Researcher: The target is a transcriptional repressor from Flavobacteriaceae: MESKKTRNTEKQNLVRNILSKTEHTMSAEDIIHAMPIKVNKTTIYRILDRFAEKGEVHFITGKNGKAYYALCDNCGVSHKIHNHIHFECQECKEVTCQPNTLHIPNLEGFTIQETQFLVIGICNKCKK

The starting minibinder is: SYYYFIIRIRVTPKKKKAKFFLKPNAPIYIYDDNGRRIFLAYLDKVFYDRRNRLFFVVKVRRRD

Backbone model:
């Protein structure tokens, strides 16, 4: 007999599959819209948090404060990278991963846990 | 075209007094590989995300 835990694992696999097929990052709303079943935002955030804890997913906060997620393998970043560079296009609003990393060696009085570097501009597809 | 970038730095205080006032426009410094203190940018804002993790945000403009 299949359990509710099997259904939760299936939701995780669906989210992983959706993220594996995209060339750009996705917000929680984007993932909800792409899901073949109805799921609420809280469920998506819990799945994404679990993936982030396992090092499968990373996120970046866009200009407007919205979080975007991508599989670490798709962006060519290691699971422990703390210096991600992403690009947000002001026309299409897509947030993409860049291969480069930013190094901020230290910050007086604080331990740096993660650095998100967001470049704001216009992508080649939107440039005339 | 114009480019600028936003840096969000997730941090934890090294000491409990690091909760001291980080006011808007506070200067943020880093150290380079030679140990020299370098001005990075003025603090744009401070926030906690939905997981209650502390972020410093700086905005750095670039020119063409």

Modeller: All structures and binding effects here are predicted by computation rather than measured in a laboratory.

Researcher: What happens with R10->V and Y31->S in the binder?

Modeller: This design underperforms the start by a wide margin in silico. Originally, binder R10 contacts target Q113 and forms a salt bridge with E114, while binder Y31 touches target N106. The altered binder cannot be placed reliably, so the cause is unclear. The start remains the working design.

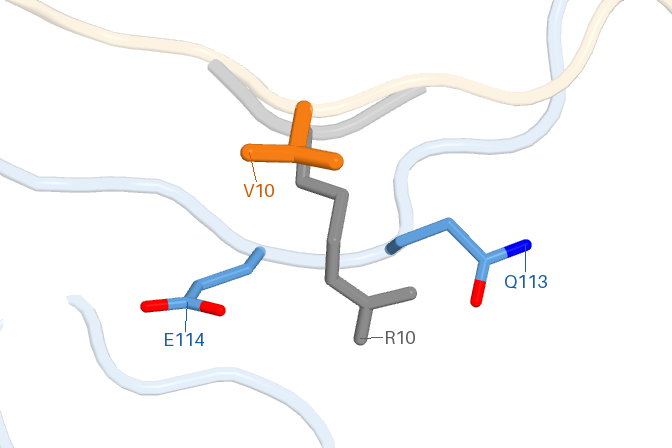
R10->V beside target Q113 and E114, with the old side chain gray, the new one orange and target residues blue. Here and below, any dashes link polar atoms that lie close in one sampled model; some don't hold up in repeat predictions, and the text doesn't count them.

Researcher: How about F5->W, I6->V and R10->Q?

Modeller: The prediction is about level, so none is kept. Tryptophan extends position 5's reach from target V119 to I85, L102 and F117. Valine gives up packing against target K63 and L118, and glutamine keeps the backbone hydrogen bonds but loses the salt bridge. Gains and losses may cancel.

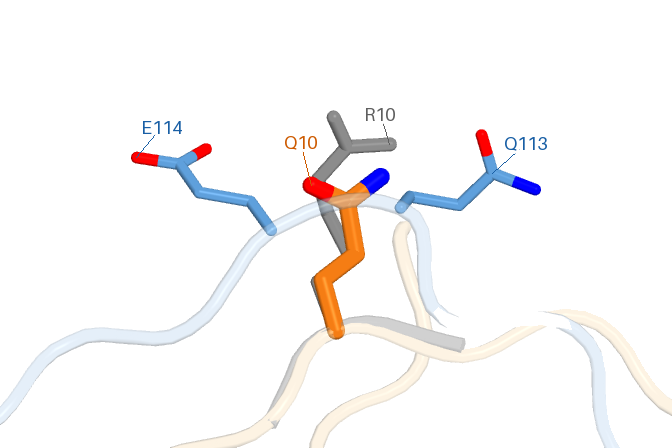
R10->Q beside target Q113 and E114.

Researcher: And Y4->H, R8->K and P13->T?

Modeller: They underperform severely in silico and are dropped. In the working design, binder Y4 hydrogen-bonds to target K63, binder R8 to the backbone of target T61 and G62, and binder P13 rests on target F110. No dependable complex emerges to show which substitution matters.

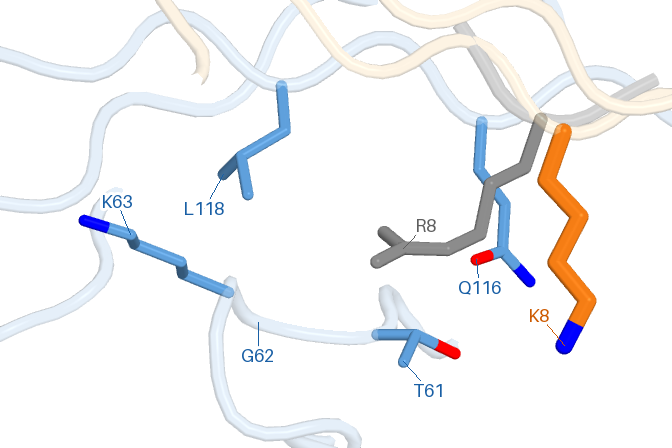
R8->K near target T61, G62 and Q116.

Researcher: What do F47->Y and F55->W do?

Modeller: The pair outperforms the start in silico, giving a new working design. Neither phenylalanine touches the target steadily. Binder W55 now lies against target F59, E114 and Q116, while binder Y47 only grazes target T61. The larger tryptophan ring plausibly fills a gap, though its contribution is not isolated.

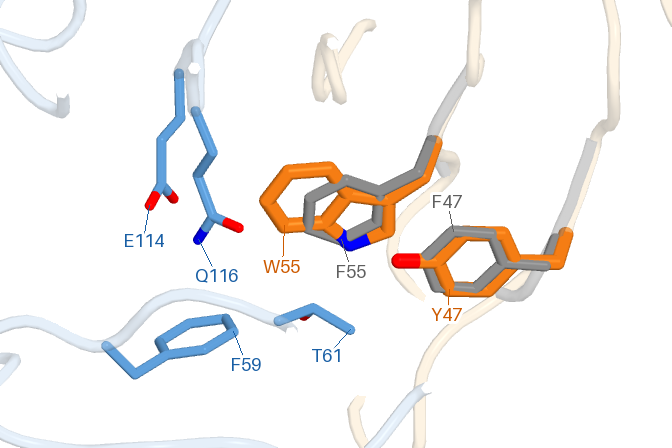
F55->W and F47->Y with target F59, T61, E114 and Q116.

Researcher: What about Y4->R with R51->E?

Modeller: That design underperforms in silico and is set aside. Position 4 keeps its backbone bond to target I120 but loses its packing there and its hydrogen bond to K63. Binder R51 loses its salt bridge to target E53. Both new side chains may also be repelled by nearby like charges.

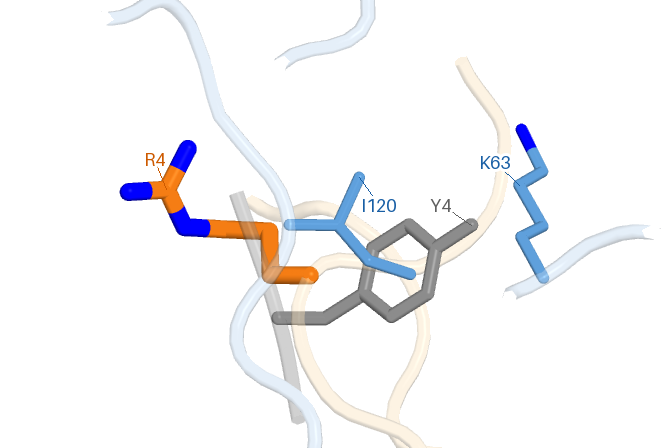
Y4->R beside target K63 and I120.

Researcher: And F5->L, F21->L and I30->V?

Modeller: Together they outperform the working design in silico and are carried forward. Binder L5 keeps target V119 and trades L102 for F117 and L118. Binder V30 keeps target P105 but leaves N106, position 21 still makes no steady contact, and binder I7 gains target I104. Smaller hydrophobic side chains may let the surfaces settle together.

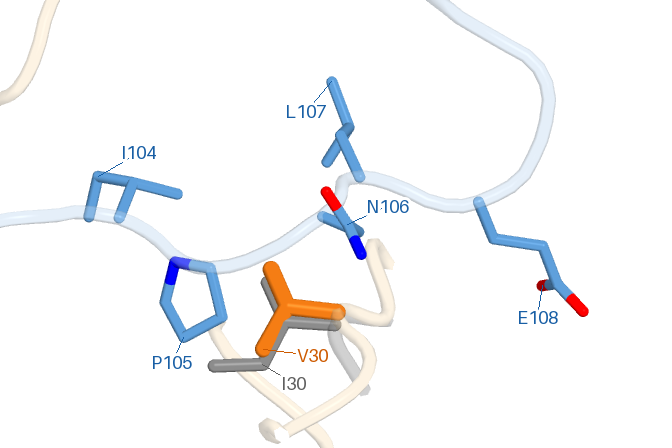
I30->V beside target residues I104 through E108.

Researcher: How do I7->V and T12->Y fare?

Modeller: They roughly match the working design in silico, and it stays unchanged. Valine retains the contacts with target I104 and F117. Tyrosine loses threonine's hydrogen bond to target Q113 but still touches it and keeps the backbone bond to T111. The largely preserved interface may explain the tie.

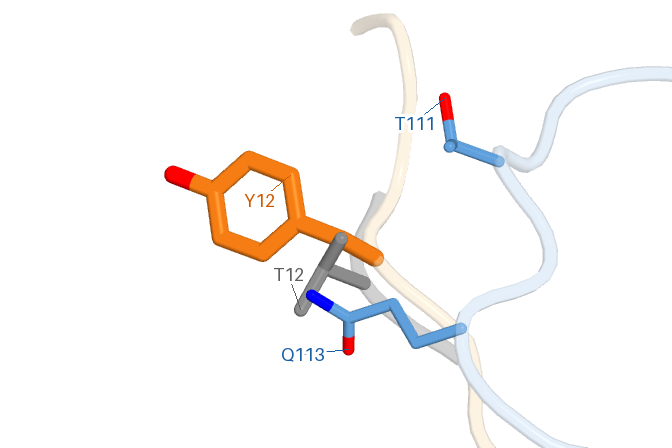
T12->Y beside target T111 and Q113.

Researcher: What comes of S1->Y, L22->M and R51->L?

Modeller: In silico the combination underperforms, so it is discarded. Binder Y1 adds packing against target I122, and binder M22 still meets target F110. However, binder L51 merely brushes target D49 instead of pairing with E53, and binder I7 loses target I104. Both replacements of binder R51 accompany a decline, suggesting its charge helps.

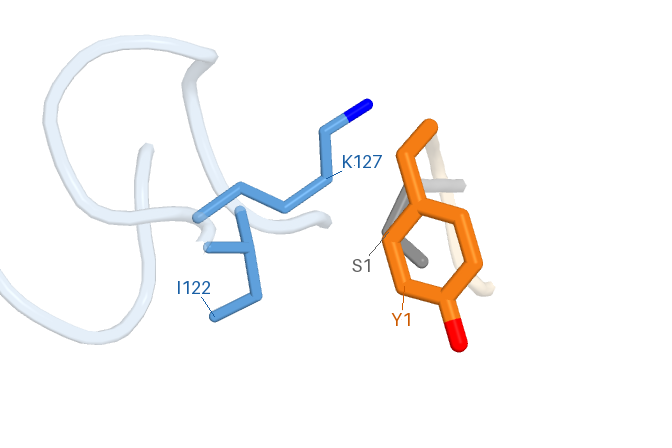
S1->Y near target I122 and K127.

Researcher: And V11->Q with Y47->S?

Modeller: This design underperforms heavily in silico and is not kept. Beforehand, binder V11 sits against target F110 and binder Y47 skims target T61. A polar amide may suit that phenylalanine poorly, but the new complex is too uncertain to tell.

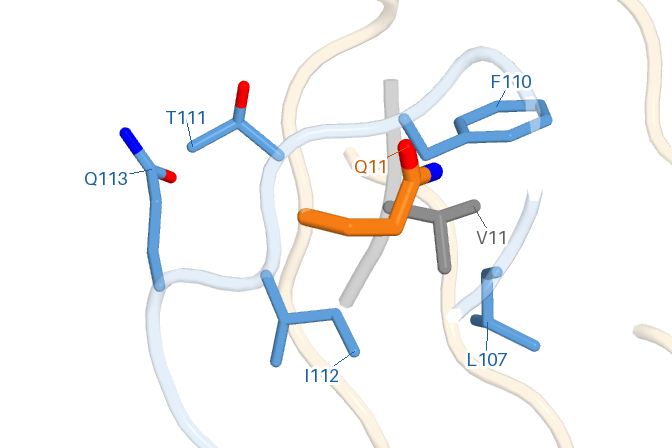
V11->Q near target L107, F110 and I112.

Researcher: What about R8->Q and K14->M?

Modeller: They underperform in silico, leaving the working design in place. Methionine preserves lysine's contacts with target G109 and F110. Glutamine hydrogen-bonds to the backbone of target T61 but no longer G62, perhaps because it is shorter than arginine. The binder's first three residues also lose contacts with target V119, I120 and I122.

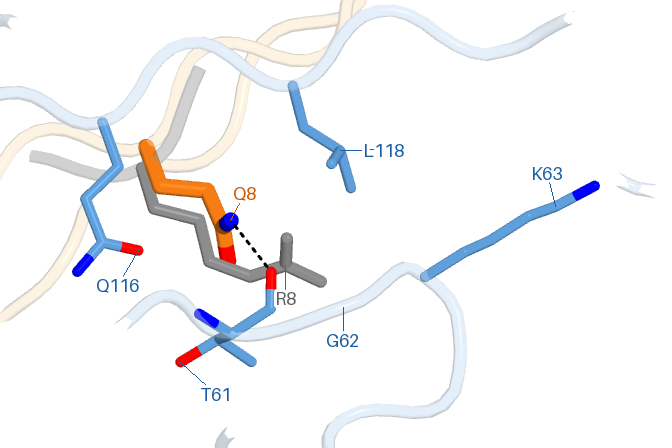
R8->Q near target T61, G62 and Q116.

Researcher: How do Y4->L and F20->E compare?

Modeller: This design outperforms the working design in silico and replaces it. Leucine loses the hydrogen bond to target K63 but, unlike arginine, keeps the packing against I120, suggesting that hydrophobic contact matters more here. Position 20 makes no steady target contact either way. Binder L21 gains target F110, while binder L5 loses target L118 and V119. Either substitution could be responsible.

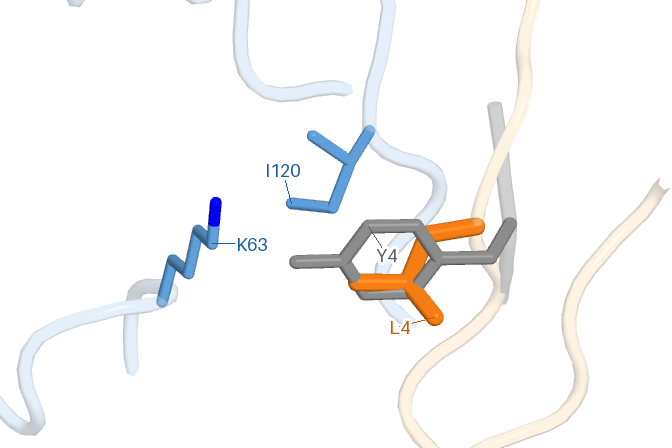
Y4->L beside target K63 and I120.

Researcher: And I6->V with R8->A?

Modeller: The pair underperforms greatly in silico and is rejected. Both positions keep their backbone pairing, but valine loses packing against target K63, L118 and I120, and alanine cannot hydrogen-bond to target T61 and G62. Binder Y2 and Y3 lose contacts too, and a new hydrogen bond from binder Y47 to target T61 apparently cannot compensate.

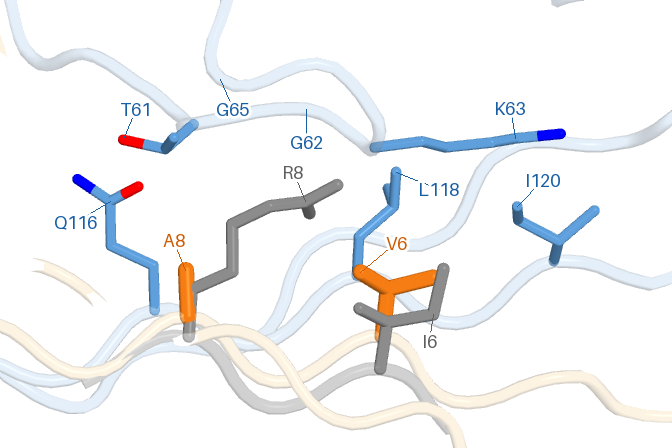
R8->A and I6->V with target T61, G62, K63, L118 and I120.

Researcher: What happens with Y3->N, R8->F and N52->K?

Modeller: These underperform in silico, so none is adopted. Asparagine keeps the backbone bond to target I120 but loses tyrosine's packing against Q90, I120 and G121. Phenylalanine adds packing against target Q116 and L118 while forfeiting the hydrogen bonds to T61 and G62. Position 52 has no steady contact before or after.

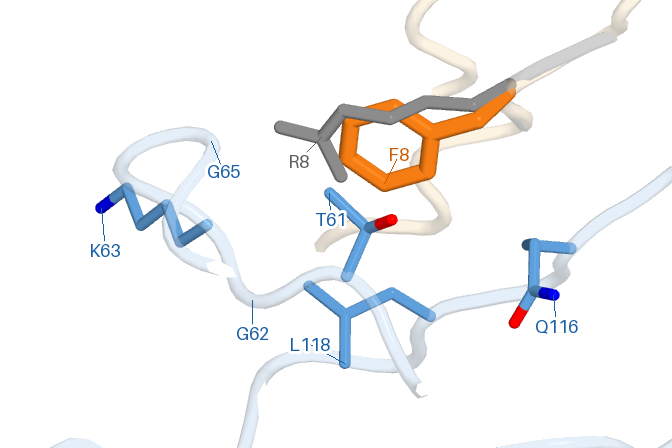
R8->F near target T61, G62, Q116 and L118.

Researcher: What about R10->K and R37->S?

Modeller: The design underperforms in silico and is dropped. Lysine reproduces arginine's contacts, including the salt bridge to target E114. Serine loses the salt bridge to target E108, and binder Y29 loses its backbone bond there. Other packing shifts both ways, but the loosening around target E108 is a plausible cause.

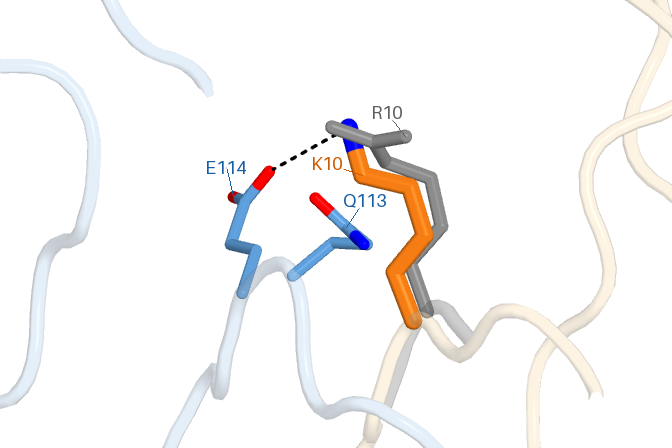
R10->K beside target Q113 and E114.

Researcher: And R8->F, K19->E and Y29->P?

Modeller: In silico they underperform the working design, which stands. Binder F8 again trades hydrogen bonds for packing, and position 19 loses a faint touch on target F110. Proline, which lacks a backbone NH, meets target P105 but loses the backbone bond to E108. The lost hydrogen bonds may outweigh new hydrophobic contacts from binder V11 and I28.

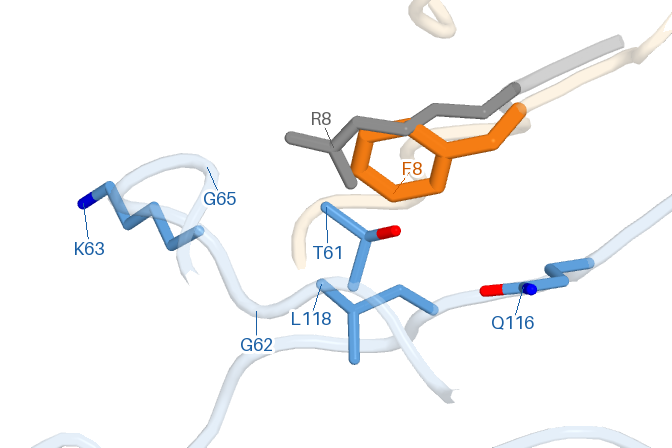
R8->F with target T61, G62, Q116 and L118.

Researcher: How does R8->F fare alongside F56->L?

Modeller: It underperforms in silico, and neither substitution is retained. Position 8 makes the same trade, while the smaller leucine hardly reaches target L107, where binder F56 rests. Binder Y29 also loses its bond to target E108. Every design replacing binder R8 falls behind, suggesting that its long, hydrogen-bonding side chain matters, although it is never changed alone.

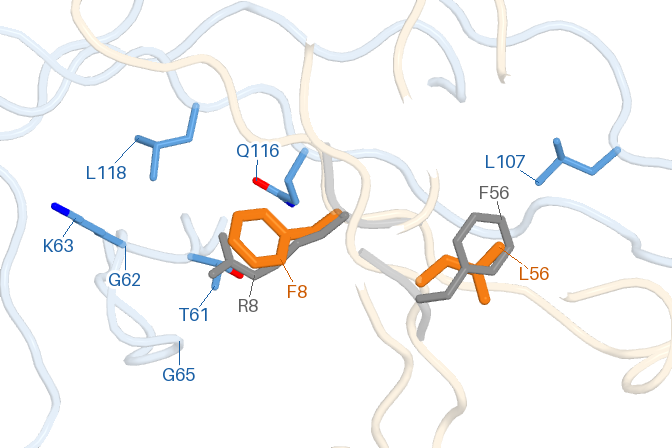
R8->F and F56->L with target T61, G62, L107, Q116 and L118.

Researcher: Which design is best overall?

Modeller: The one carrying Y4->L, F5->L, F20->E, F21->L, I30->V, F47->Y and F55->W. It far outperforms the start in silico, with a confidently predicted interface: SYYLLIIRIRVTPKKKKAKELLKPNAPIYVYDDNGRRIFLAYLDKVYYDRRNRLWFVVKVRRRD

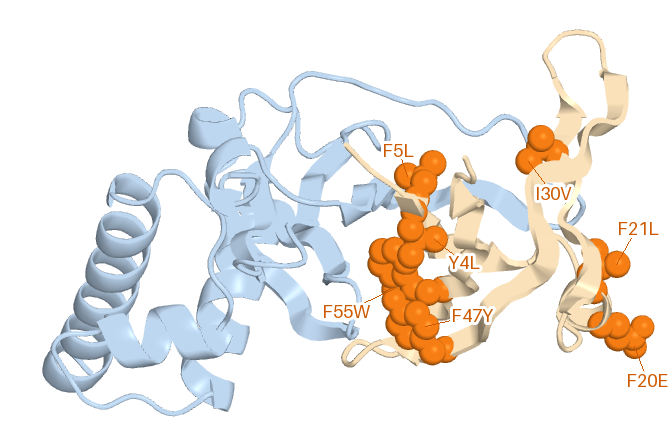
The final complex, with the target pale blue, the binder pale orange and side chains that differ from the start as orange spheres.

Researcher: What does this target want from a binder?

Modeller: The predictions favor a long strand that pairs, backbone to backbone, along target G109 to I122. They favor hydrophobic side chains at binder positions 3 to 7 and 9, covering target I104, L107, I112, F117, L118 and I120. Binder V11, P13, L21 and L22 gather around target F110, and aromatic rings at binder 55 and 56 reach target F59 and L107, respectively.

Among polar contacts, they favor arginine at binder 8 for the backbone of target T61 and G62, and positive charges at binder 37 and 51 for target E108 and E53. Binder R10 pairs with target E114, although one design loses that bridge and stays level.

Because substitutions always come in groups, these preferences are inferences. On that footing, the predictions argue against replacing binder R8, removing the positive charges at 37 or 51, putting a polar side chain at 11 or proline at 29, and shrinking the rings at 3 and 56.